Researcher: A tryptophan on one of the target's strands stands out at this site. The target is a DUF6445 family protein from Xanthomonadaceae, and the design is a 64-residue minibinder.

Target sequence: MQPLQSHGKFRLTLANDVGRARVHTDHSHWSGILYLSAPEHCQGGTEFFRHRRTNTDRLALNPAELAALGYADGAAMHRDIIERDSNDESAWEPTMTIPMRFNRLVLLRPWFWHTAGPAFGDCAENGRLVYLMFFEQAG

Starting binder: MRQRREYIVNGIRITVEVEPESDVFSVDDVVVVPDPDAEDDEVIEPEFEVGGSLVRVRVIIRYQ

Backbone model:
């Protein structure tokens, strides 16, 4: 067993930033989110979803599951679901939210359908501030 | 000093230990979203530096 290490990135997002959080997966072994917005400004959080059309909570990882869903591989599944539906609110049923809380670390497996949640604020003091980490498996 | 918490979610036992290297900063809590379909217990040890502080976390995931 080896320690997981990441060079993290601070990310500030504000209510007026172009684009919106899209349902996605990450390419990491584990993803980490350290919430750093001041306590009085914390809102939202990391949101998880069920994809309605396929009735899945996550990207499938093994060939048998992929075949049962009708996909040749994970890339095909990801393309069919994410490229088609990531911005279509009606395609997704919310299943869980991990509320933003100052100094909370979220560690998640990357293959769940999830979003960063809503951005907020209009400056560094009151905006959505996180420290993002993408941990890779050693070796 | 080291903080230790344990909780169960959907039958999965998660133990979290946080060992900050600095008195200036440490994380207040850790929420883990594990693979519910995993067959083997997992131990992970994320390590990261933020604001000049090194944070080490040990997570033990036991599947029932």

How do they meet?

Modeller: That tryptophan is target W30, contacted by binder V32, I44 and I61. Binder residues 29 to 33 pair backbone to backbone with the target stretch from L105 to R109, flanked by salt bridges to target arginines. The structures and binding effects here all come from prediction, and none is a laboratory measurement. The starting design is our first reference.

Researcher: Is predicted binding worse or better with V33->N?

Modeller: Worse. Binder V33, on the pairing strand, nestles among target F48, M96, L108 and F112. Asparagine keeps the backbone hydrogen bonds to target L107 and R109 but loses F112. A polar amide probably suits this greasy pocket poorly.

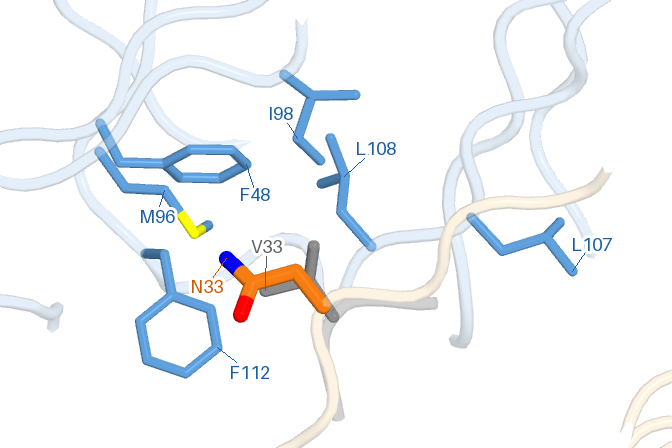
V33->N by target F48, M96, L108 and F112, with the old side chain gray, the new one orange and target residues blue. In every panel, a dashed line is a polar contact in that particular model; the text goes by what most predictions agree on, which may be fewer bonds.

Researcher: How does the F48->K variant stack up against the reference?

Modeller: Behind it in predicted binding. The binder's own F48, on a strand, rests against target L105 and M133. Lysine finds no stable contact and the pose shifts, presumably because a charged chain cannot replace the ring on this hydrophobic surface.

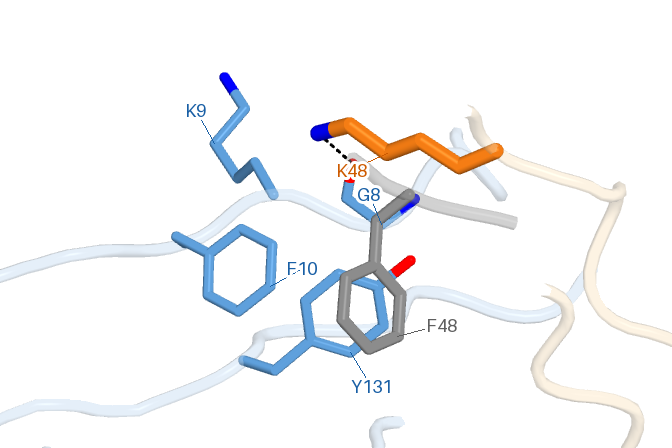
F48->K near target G8, K9, F10 and Y131, with the old binder overlaid on the new pose.

Researcher: With V31->I, does the binder hold on any differently?

Modeller: Not really, as modelled. Either side chain at this strand position lies against target I98 and R104, with the backbone bonded to L105 and L107. There seems to be room for the extra carbon but no reward.

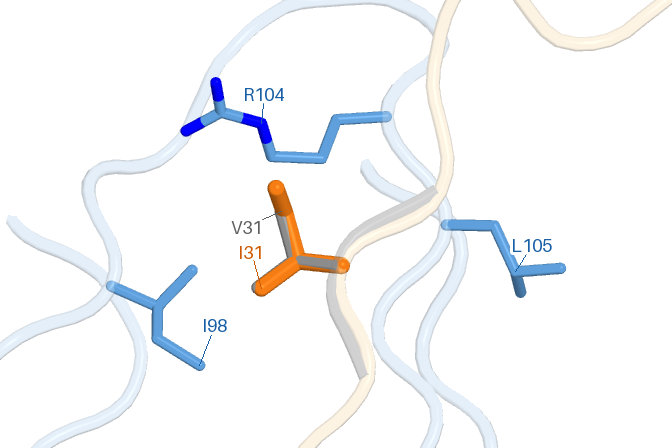
V31->I beside target I98, R104 and L105.

Researcher: Is V43->W favourable or unfavourable for binding?

Modeller: Unfavourable, by prediction. Binder V43, on another strand, only grazes target M1. Tryptophan makes fuller contact with M1 and gains a backbone hydrogen bond to target Q2, so the contacts don't explain the decline.

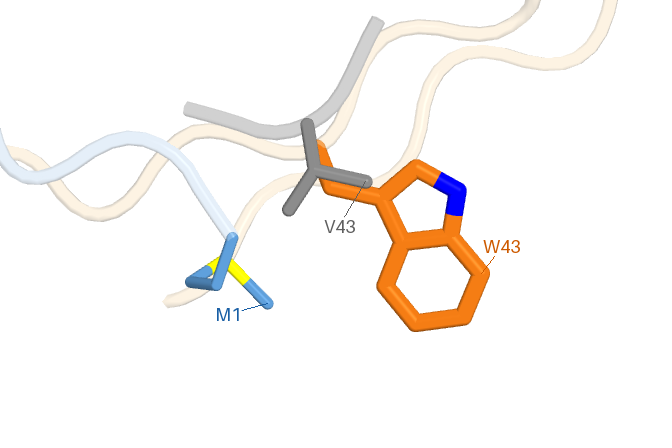
V43->W next to target M1.

Researcher: Does the V33->P variant lose or gain affinity?

Modeller: It is predicted to lose a great deal. Proline still reaches target F48, M96 and L108, and trades F112 for I98, but the backbone bonds to L107 and R109 disappear. With no amide hydrogen and a constrained backbone, it likely breaks the strand pairing.

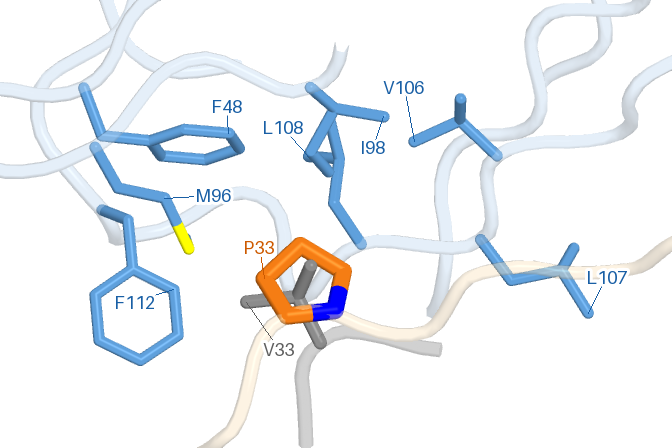
V33->P among target F48, M96, I98, L107, L108 and F112.

Researcher: Is binding worse or better with V32->R?

Modeller: Far worse, the prediction says. Binder V32 sits on the pairing strand against target W30. With arginine the binder cannot be placed reliably, so its new contacts are unknown. A long, charged chain may not fit there.

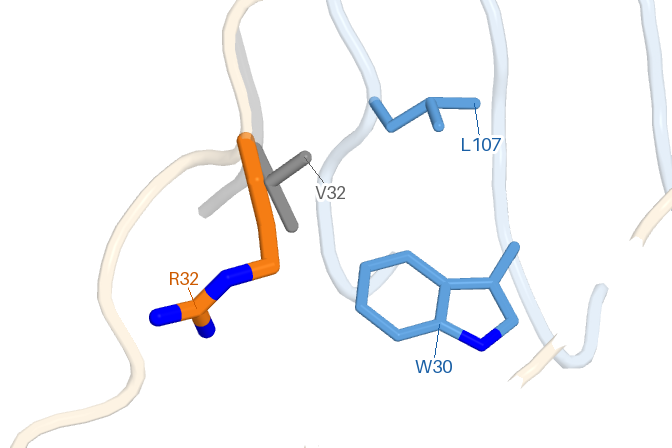
V32->R near target W30 and L107.

Researcher: How does S26->T compare with the reference?

Modeller: Roughly level in predicted binding. This binder loop residue keeps its hydrogen bond to target N103. The bond involves backbone, which may be why an added methyl matters little.

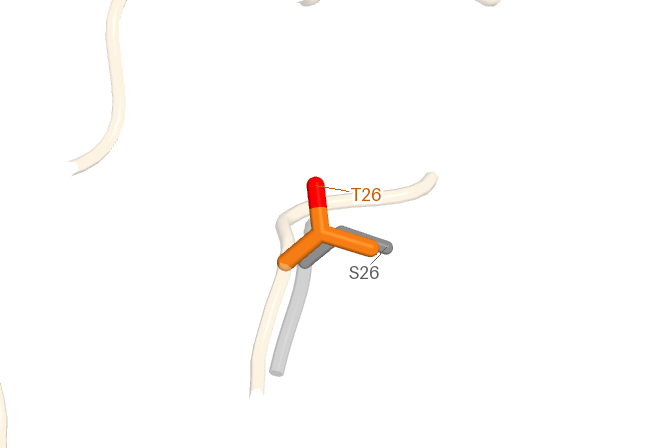
S26->T, with no target residue near enough to draw.

Researcher: If we swap in V30->F, does the hold change?

Modeller: Yes, the modelled hold is much weaker. Binder V30, on the pairing strand, touches target L105 and L107, while phenylalanine keeps only L105. Binder D28 also loses its backbone bond to target N103. The ring is probably too bulky for this spot.

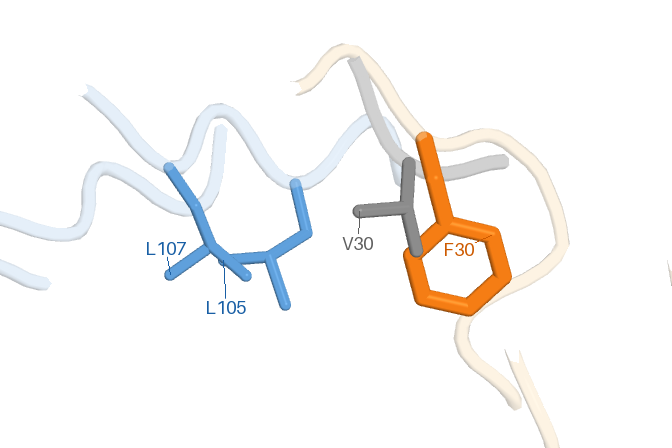
V30->F beside target L105 and L107.

Researcher: State whether V33->Q is favourable or unfavourable.

Modeller: It is computed to be unfavourable. Like asparagine, glutamine preserves the backbone pairing and the contacts with target F48, M96 and L108, but gives up F112. Extra length apparently does not make an amide suit this pocket.

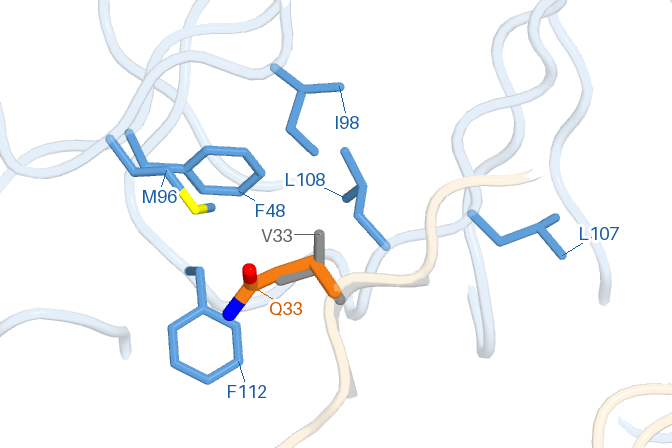
V33->Q facing target F48, M96, L108 and F112.

Researcher: Does V32->A lose or gain affinity relative to the reference?

Modeller: Predicted affinity drops sharply. Alanine loses valine's contact with target W30 and merely brushes L107. Taken with arginine, this suggests the position needs a hydrophobic group of about valine's size against the tryptophan.

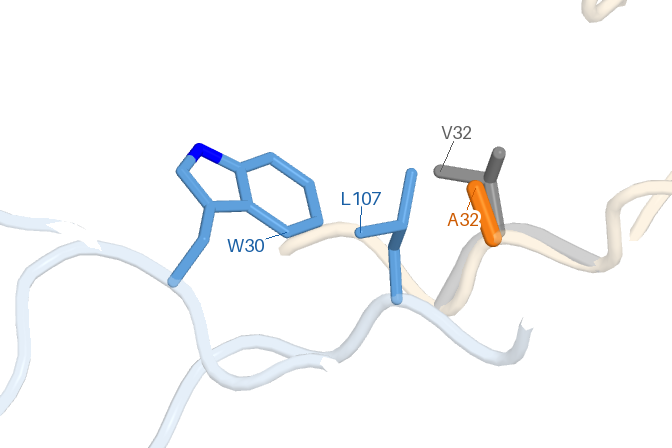
V32->A near target W30 and L107.

Researcher: Is binding worse or better with D28->N?

Modeller: Neither; it is predicted to be about unchanged. Binder D28, in a loop, hydrogen-bonds to target N103 and lies against it. Asparagine has no lasting target contact, and binder S26 lets go of N103 too. These particular bonds seem dispensable.

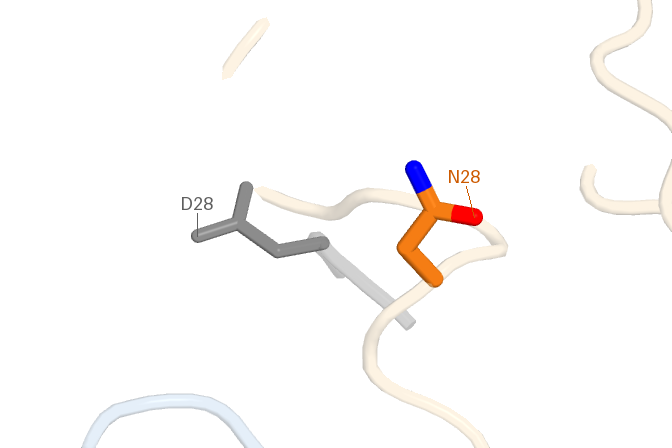
D28->N, with the old binder overlaid on the new pose and no target residue close enough to show.

Researcher: Where does the V33->M variant stand against the reference?

Modeller: Behind it in computed binding. Methionine keeps valine's backbone bonds and all its pocket partners, including target F112, so its contacts don't account for this. Across the edits here, I infer that the position prefers a compact, branched hydrophobic residue that readily forms a strand.

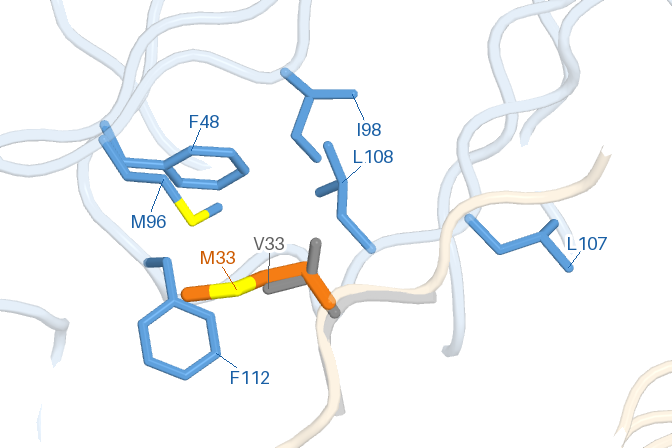
V33->M among target F48, M96, L108 and F112.

Researcher: With V27->S, does the binder hold on any differently?

Modeller: Yes, it is predicted to hold on better. Binder V27, in the loop before the pairing strand, only skims target L34, N103 and L105, and serine makes no persistent contact. Its neighbours rearrange: binder V24 gains a backbone hydrogen bond to N103 while S26 and D28 lose theirs, and F25 moves from L34 to L105. A small polar residue may let the loop settle more comfortably. This variant becomes the reference.

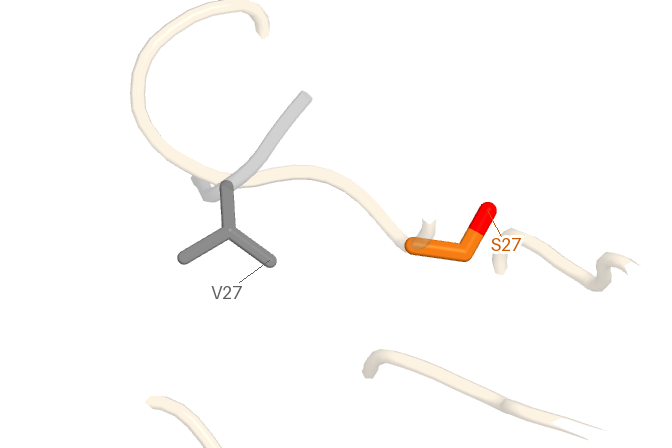
V27->S, with the old binder overlaid on the new pose and no target residue within drawing range.

Researcher: Is I61->M favourable or unfavourable?

Modeller: Neither; it looks neutral in the prediction. Both side chains reach target W30 from the binder's last strand, so this contact seems to tolerate a change of hydrophobic shape.

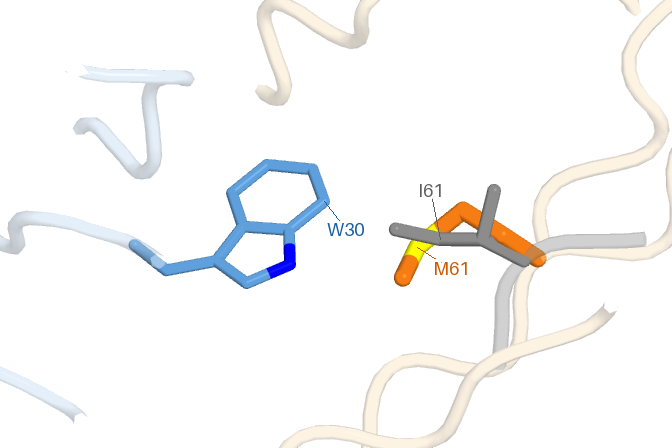
I61->M beside target W30.

Researcher: Does the P46->E variant lose or gain affinity?

Modeller: It loses predicted affinity. Binder P46, in a loop, sits against target L105, L107 and F135. Glutamate keeps F135, touches M133 and hydrogen-bonds to target H7, but leaves the leucines. The new bond probably cannot repay putting a charge on this nonpolar patch.

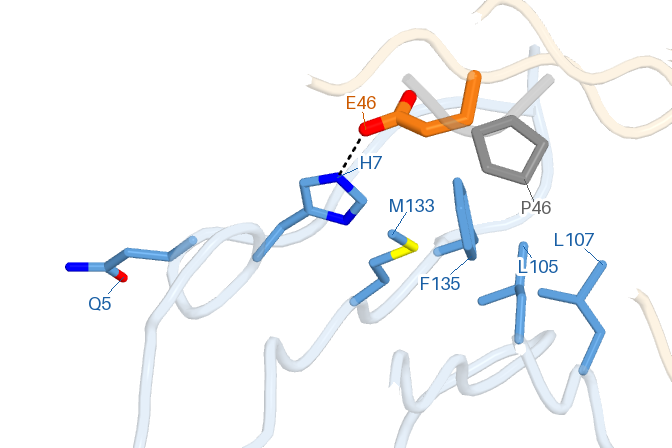
P46->E near target H7, L105, L107, M133 and F135.

Researcher: Is binding worse or better with E47->Q?

Modeller: About the same, as computed. In the reference, this binder strand residue has only glancing contact with target Q5, Y131 and M133. Glutamine still grazes Y131 and M133, and the charge appears to matter little.

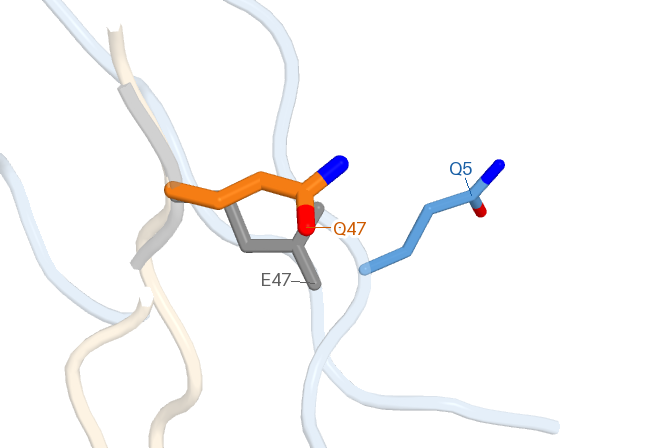
E47->Q near target Q5.

Researcher: How does the D35->Y variant stack up against the reference?

Modeller: Ahead of it in predicted binding. Binder D35, in the loop after the pairing strand, forms a salt bridge with target R58, hydrogen-bonds to W111 and touches R109 and F112. Tyrosine hydrogen-bonds to R58 and lies against target R58, L61, W111 and F112. Its ring likely covers this partly aromatic surface better while keeping a polar link to the arginine. Binder D37 also takes over from E42 in the salt bridge to target R109. This edit is kept.

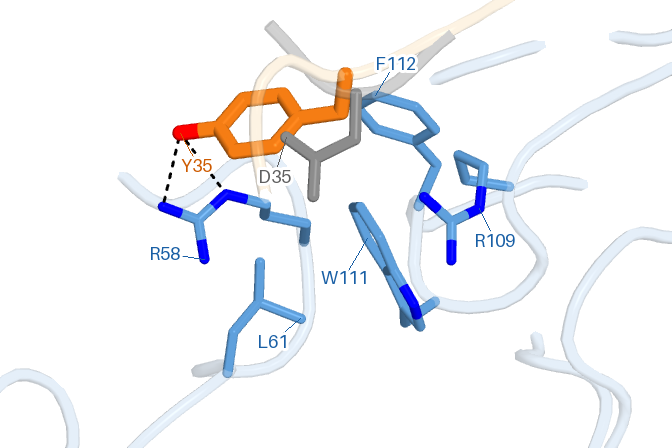
D35->Y among target R58, L61, R109, W111 and F112.

Researcher: Which design is best overall?

Modeller: The one carrying V27->S and D35->Y. It is predicted to bind far better than the start, with a confidently modelled interface.

Final binder: MRQRREYIVNGIRITVEVEPESDVFSSDDVVVVPYPDAEDDEVIEPEFEVGGSLVRVRVIIRYQ

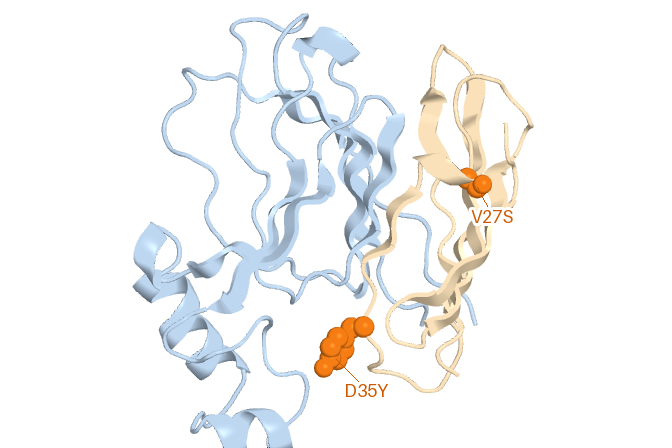
The whole final complex, with the target pale blue, the binder pale orange and the changed side chains as orange spheres.

Researcher: What does this target want from a binder?

Modeller: The predictions favour an unbroken strand paired with target L105 to R109, bearing compact hydrophobic side chains. That means binder V30 against target L105, valine or isoleucine at 31 against I98 and R104, V32 against W30, and V33 in the pocket of target F48, M96, L108 and F112. Binder P46 and F48 cover the neighbouring nonpolar patch around target L105, M133 and F135.

Around that core, they favour tyrosine at binder 35 against target R58 and W111, and serine in the loop at 27. Acidic residues at binder 29 and 37 meet target R101 and R109, though no edit tests them. Conservative changes at binder 26, 28, 47 and 61 are tolerated.

They disfavour proline, amides or methionine at binder 33, a bulky ring at 30 or 43, alanine at 32, and charge at 32, 46 or 48. Added contacts alone do not assure better predicted binding.